# Side-chain changes in a helical minibinder against a rubrerythrin-domain protein

The starting design, a 91-residue minibinder, laid two helices against a helical face of a rubrerythrin diiron-binding domain-containing protein from Alkalibaculum sporogenes.

Target: MNGGIFLNFNESTTCNNNYLPKLILDLEEYIQSELQDSAFYEELSAIAPTGISSELLLEFSDDEKIHAESLQTIYSKLKGRSYTPKPLLPVQINDFTQALIQRIEVETRDYKKYGKHYLDAPTNDLQDLFFSIRDIEAQHAMRIPILLEDLRDRVK

Starting design: DLTEREMLELLVAIYDAIEFAFTNYLYRRRSDDDDDDDDDPSRRRRNRKRLKQFDKILDKIMDFLLGGPDDDDLKEIIKAALEFLDDLRRQ

In silico complex, binder last:
Amino acid sequence: MNGGIFLNFNESTTCNNNYLPKLILDLEEYIQSELQDSAFYEELSAIAPTGISSELLLEFSDDEKIHAESLQTIYSKLKGRSYTPKPLLPVQINDFTQALIQRIEVETRDYKKYGKHYLDAPTNDLQDLFFSIRDIEAQHAMRIPILLEDLRDRVK
Amino acid sequence: DLTEREMLELLVAIYDAIEFAFTNYLYRRRSDDDDDDDDDPSRRRRNRKRLKQFDKILDKIMDFLLGGPDDDDLKEIIKAALEFLDDLRRQ
């Protein structure tokens, strides 16, 4: 069997009957993006101006790795094999503050993306997964402005 | 009367409170033997409605964090959070 237990989920009779086939296509992109996001936060952590900010950004990096692992688990169940990530793009950060500001936009887009998957997910375990990932992405989005404010105050 | 830092920490606390309440709401409506309600369209519609309420609160929080503090915005966020918590309790 091709690991398609979710593919047998009465796709023809649900109100969102093409969700699982689209999810399979999207998961490769999402796993790749989470790994890239982890690498980005790891580089931000390495150049962070304080130990506290470096530790927070490493935590964000680890969170993104955990998300990639969780998405792989679903992908493997649906496809019958793991997704093999492509080589990551090199992380280049020209300005620490501007990179953090851009991360707010990415995290905001991501928590809305995973929220949409929560809304459309046909099973409790997919709903729980996507809400959990969304929650962490939202926490990232909220904590970056707070971090930027703390760093601004130290410069004064 | 709150400092900017205190307002920011309050917003994180508000988010944590509504997230905790919503997670418990989802958990209480499903048992470990969650068999009869898995495909209940009424439950999924209620959960979608509640997530949309949650997202509206989070959008207000992010607007506040990105646009700078305003006492009226904070009051609106608190009001929306309290209404959300009350709605979860009734269900």

Residues numbered above 100 belong to the target, and the rest to the binder. Helix 1 ran from Asp150 past Met142 and Phe131 to Asn124, and helix 2 returned from Leu119 past Tyr111 to Ile104. All structures and outcomes were computed, with a score from a structure prediction model deciding each verdict in place of an assay. Each trial altered the best design so far, called the template.

## The Phe131 patch and its polar rim

Trial 1, L51V+F54A, shrank two helix 2 residues: Leu51 had rested on Tyr118, Leu119 and Phe131, and Phe54 on Phe131. The modelled interaction became far weaker. No reliable pose emerged, perhaps because too much hydrophobic surface had been removed.

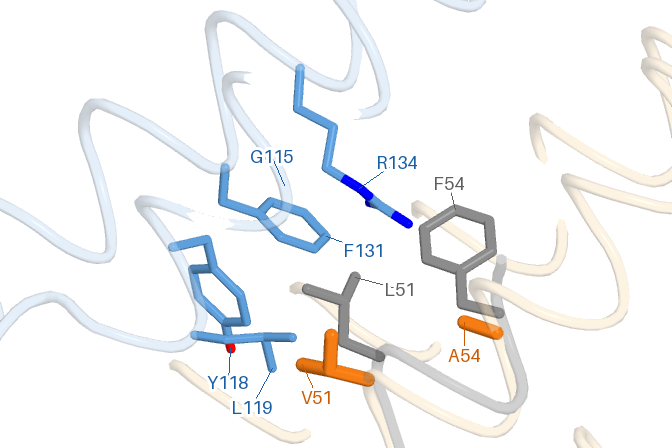
L51V+F54A near Tyr118, Leu119 and Phe131, with old side chains gray, new ones orange and target residues blue. Each close-up shows one of several predicted models, with close polar atoms joined by dashes; the text goes by what most predictions agree on, which may be fewer bonds.

In trial 2, R30F+F54L replaced the same phenylalanine along with Arg30 of helix 1, which had a hydrogen bond to Asn124 and a salt bridge to Asp128. The variant was inferior by the score. Leu54 still met Phe131 and Phe30 lay against Asn124, but the ring could not reproduce arginine's polar bonds, a plausible cost.

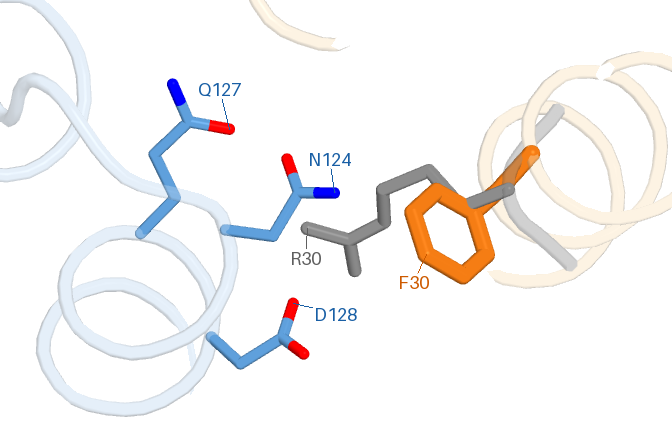
R30F beside Asn124, Gln127 and Asp128.

## Around Met142

Trial 3 introduced L8Y+L58F. Leu8 on helix 1 had touched Ile146 and Glu149, while Leu58 on helix 2 sat among Tyr111, Ala138 and Met142. The pair was predicted to improve binding greatly and became the template. Both rings kept those partners, and Phe54 and Asp55 now engaged Tyr111. Larger side chains probably filled the interface better, though their separate contributions were unresolved.

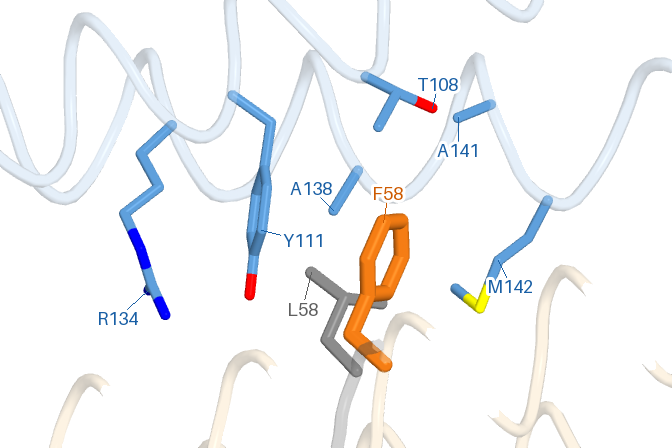
L58F among Tyr111, Ala138 and Met142.

N47L+F58Y, in trial 4, changed Asn47 of helix 2, which only grazed Leu119, and added a hydroxyl to the ring lying on Tyr111, Ala138 and Met142. This gave a poorer predicted binder. Leu47 found no lasting partner, and Tyr58 hydrogen-bonded to Thr108 but left Met142, suggesting that the polar bond did not repay the lost packing.

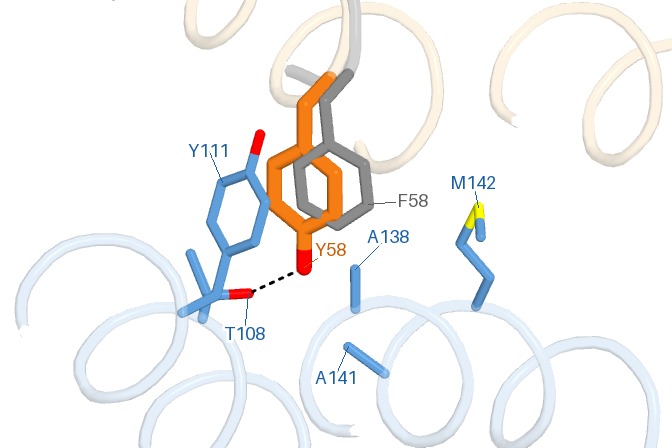
F58Y with Thr108, Tyr111 and Met142.

Trial 5, Y8N+I61V, reduced Tyr8, which covered Ile146 and Glu149, and Ile61, a helix 2 contact for Met142. The modelled interaction weakened. Val61 retained Met142, but Asn8 reached only Ile146, and Tyr15 lost its hydrogen bond to Asp135. The smaller side chains may have loosened this end of the interface.

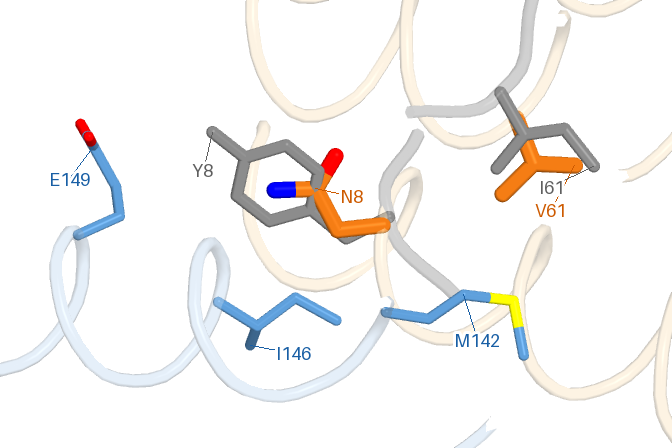
Y8N+I61V near Met142, Ile146 and Glu149.

Trial 6 made Y15V+L26V on helix 1. Tyr15 had bonded to Asp135 while lying across Ala138 and Met142, and Leu26 had leaned on Tyr118. Binding was predicted to be severely impaired. Val15 kept only Met142 and Val26 scarcely reached Tyr118, so valine seemed too short, besides lacking tyrosine's hydroxyl.

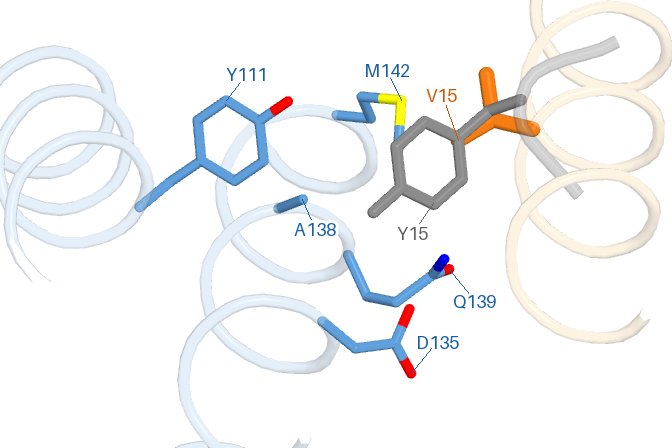
Y15V beside Asp135, Ala138 and Met142.

## Tyr111, Arg134 and the flanking contacts

F54A+F58T removed two rings in trial 7: Phe54 from Tyr111 and Arg134, and Phe58 from Tyr111, Ala138 and Met142. By the score, the result was inferior. The binder shifted, Ala54 held no steady contact, and Thr58 hydrogen-bonded to Tyr111 and Arg134. Those bonds apparently could not replace broad aromatic packing.

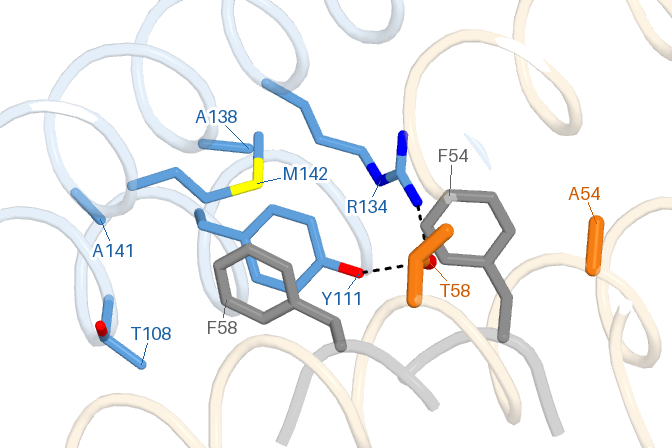
F54A+F58T near Tyr111, Arg134 and Met142.

Trial 8, E19W+F58L, restored leucine at the site between Tyr111, Ala138 and Met142. It also replaced Glu19 of helix 1, which touched Phe131 and lay close to the like-charged Asp135. This was a much poorer predicted binder. Trp19 met Phe131 and bonded to Asp135, but Leu58 touched only Tyr111, and Phe54 and Asp55 lost their hold on that tyrosine. Either tryptophan's bulk or the missing phenyl ring could have been responsible.

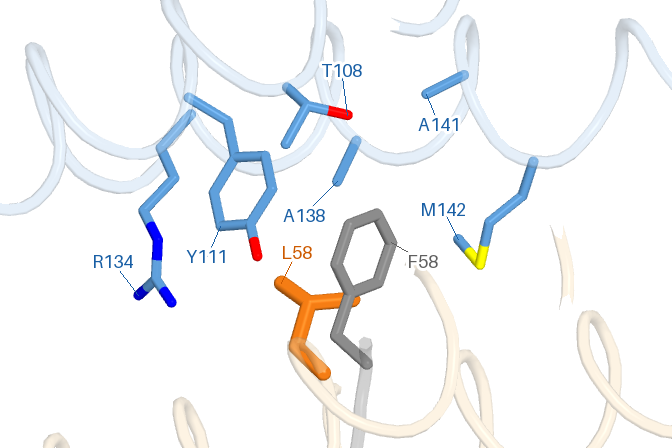
F58L among Tyr111, Ala138 and Met142.

In trial 9, R5Y+R30H exchanged arginines at opposite ends of helix 1, where Arg5 paired with Asp150 and Arg30 with Asn124 and Asp128. The changes were predicted to impair binding. Tyr5 had no stable partner and His30 merely brushed Asn124 and Gln127, consistent with these acidic edges preferring long, positive side chains.

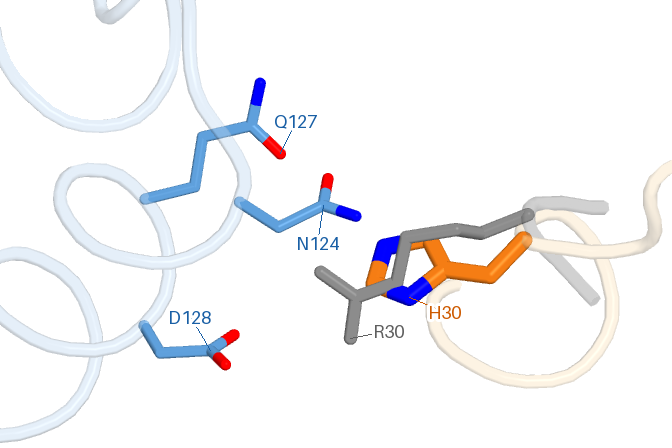
R30H beside Asn124, Gln127 and Asp128.

Trial 10 combined R30L+L51K, replacing the arginine bonded to Asn124 and Asp128 and the leucine seated on Gly115 and Leu119. The modelled interaction was much weaker, and the binder could not be placed with confidence. Losing a salt bridge while putting charge on a nonpolar patch was a likely cause.

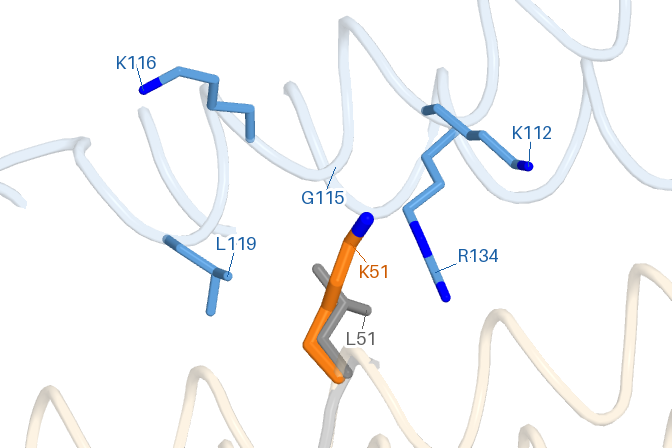
L51K, laid onto the template's pose, near Lys112, Gly115 and Leu119.

F54Y+L66I followed in trial 11, altering the ring against Tyr111 and Arg134 and the helix 2 leucine against Ile104 and Pro145. It proved far inferior by the score. Tyr54 kept Arg134 but left Tyr111, and Ile66 hardly reached Ile104. Even these conservative changes appeared to spoil a close fit.

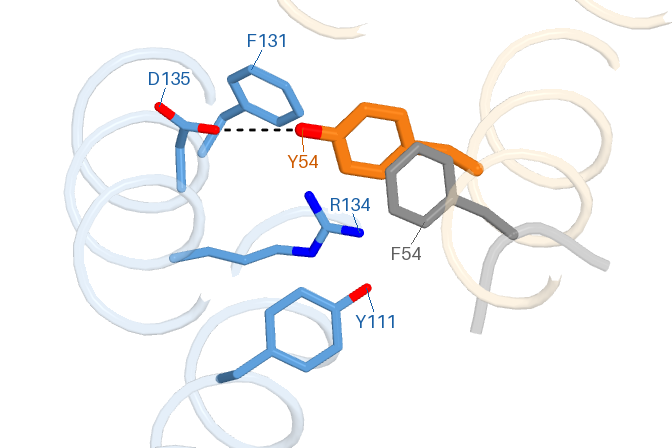
F54Y near Tyr111, Phe131 and Arg134.

Trial 12, E19L+F54Y, paired the same tyrosine with a nonpolar replacement for the glutamate beside Phe131 and Asp135. Predicted binding was badly impaired. With no dependable pose, contacts offered no explanation, although F54Y had now featured in two large setbacks.

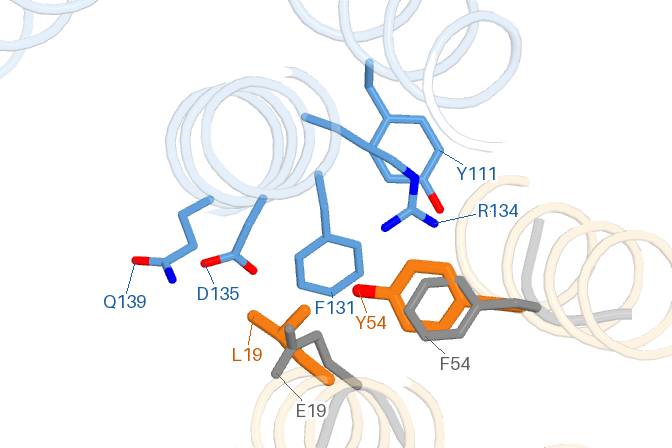
E19L+F54Y around Phe131, Arg134 and Asp135.

Trial 13 tested D55M+F58M on helix 2. Asp55 had hydrogen-bonded to Tyr111, and Phe58 had spanned Tyr111, Ala138 and Met142. A far poorer predicted binder resulted. Each methionine touched only Tyr111, suggesting that flexible chains replaced neither the polar bond nor the flat ring.

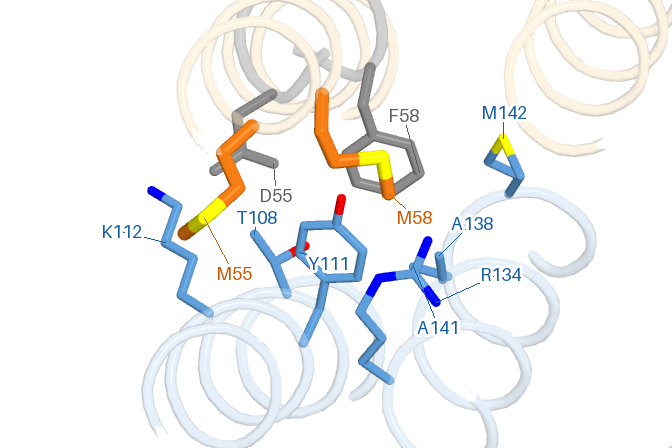
D55M+F58M near Tyr111, Ala138 and Met142.

In trial 14, Y27G+F54Q removed a helix 1 tyrosine with no steady target contact and the ring adjoining Tyr111 and Arg134. The modelled interaction grew weaker. Gln54 hydrogen-bonded to Arg134, but the pose moved and Tyr15 lost its bond to Asp135. Reduced packing may have mattered, and glycine may also have destabilized the helix.

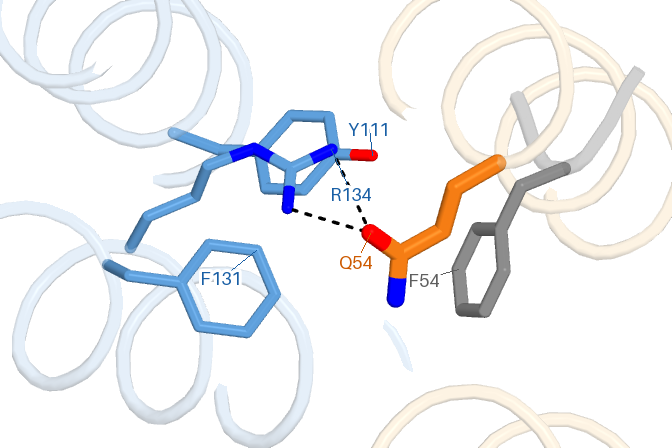
F54Q with Tyr111, Phe131 and Arg134.

## Helix 1 over Phe131

Trial 15, F22L+D40E, changed Phe22, which lay on Phe131, and Asp40, a helix 2 residue with no regular target partner. The variant was superior by the score and became the template. Leu22 still met Phe131, Glu40 stayed unengaged, and Glu19 gained a salt bridge to Arg134. The smaller leucine may have let the helix settle, but the contacts gave no clear cause.

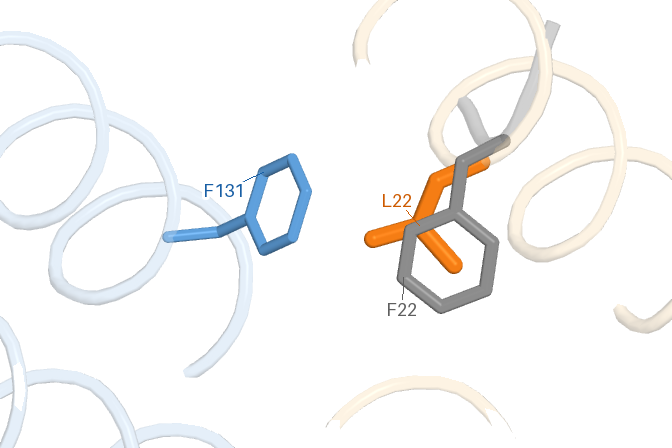
F22L against Phe131.

Trial 16 made E19N+T23A. Glu19 had touched Phe131 and paired with Arg134, while crowding the like-charged Asp135, and Thr23 had only skimmed Phe131. The modelled interaction became stronger, and both changes were kept. Asn19 hydrogen-bonded to Arg134, Ala23 settled onto Phe131, and Arg30 gained a bond to Gln127. Removing repulsion while keeping a compact polar group may have helped, as may alanine's closer fit.

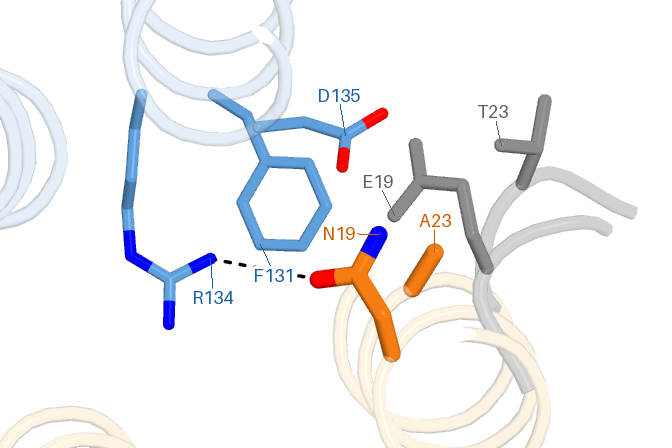
E19N+T23A around Phe131, Arg134 and Asp135.

## The interface as a whole

The best design came from trial 16 and carried L8Y+E19N+F22L+T23A+D40E+L58F. It was a far better predicted binder than the start, with a confidently modelled interface.

Best design: DLTEREMYELLVAIYDAINFALANYLYRRRSDDDDDDDDEPSRRRRNRKRLKQFDKIFDKIMDFLLGGPDDDDLKEIIKAALEFLDDLRRQ

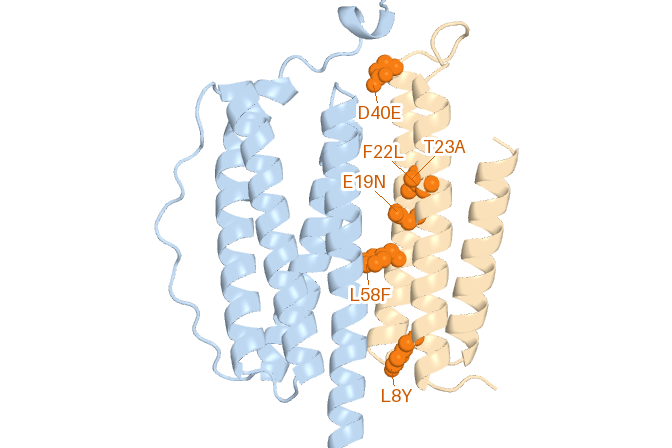
The whole final complex, with the target pale blue, the binder pale orange and side chains that differ from the start as orange spheres.

Because changes always came in pairs, preferences at single positions remained inferences. The predictions favored an aromatic core: Phe54 and Phe58 against the target's Tyr111, Tyr15 across Ala138 and Met142 with its hydroxyl on Asp135, and Tyr8 over Ile146. Aliphatic side chains surrounded it, with Leu51 on Leu119, Leu22 and Ala23 on Phe131, Leu26 on Tyr118, Ile61 on Met142 and Leu66 on Ile104.

For polar contacts, the predictions favored Arg5 and Arg30 facing the acidic edges, Asp55 bonding to Tyr111, and a small, neutral Asn19 beside Arg134 and Asp135. They disfavored variants that replaced Phe54 or Phe58, even with tyrosine, shortened or charged position 51, made position 19 hydrophobic, or gave up the arginine salt bridges.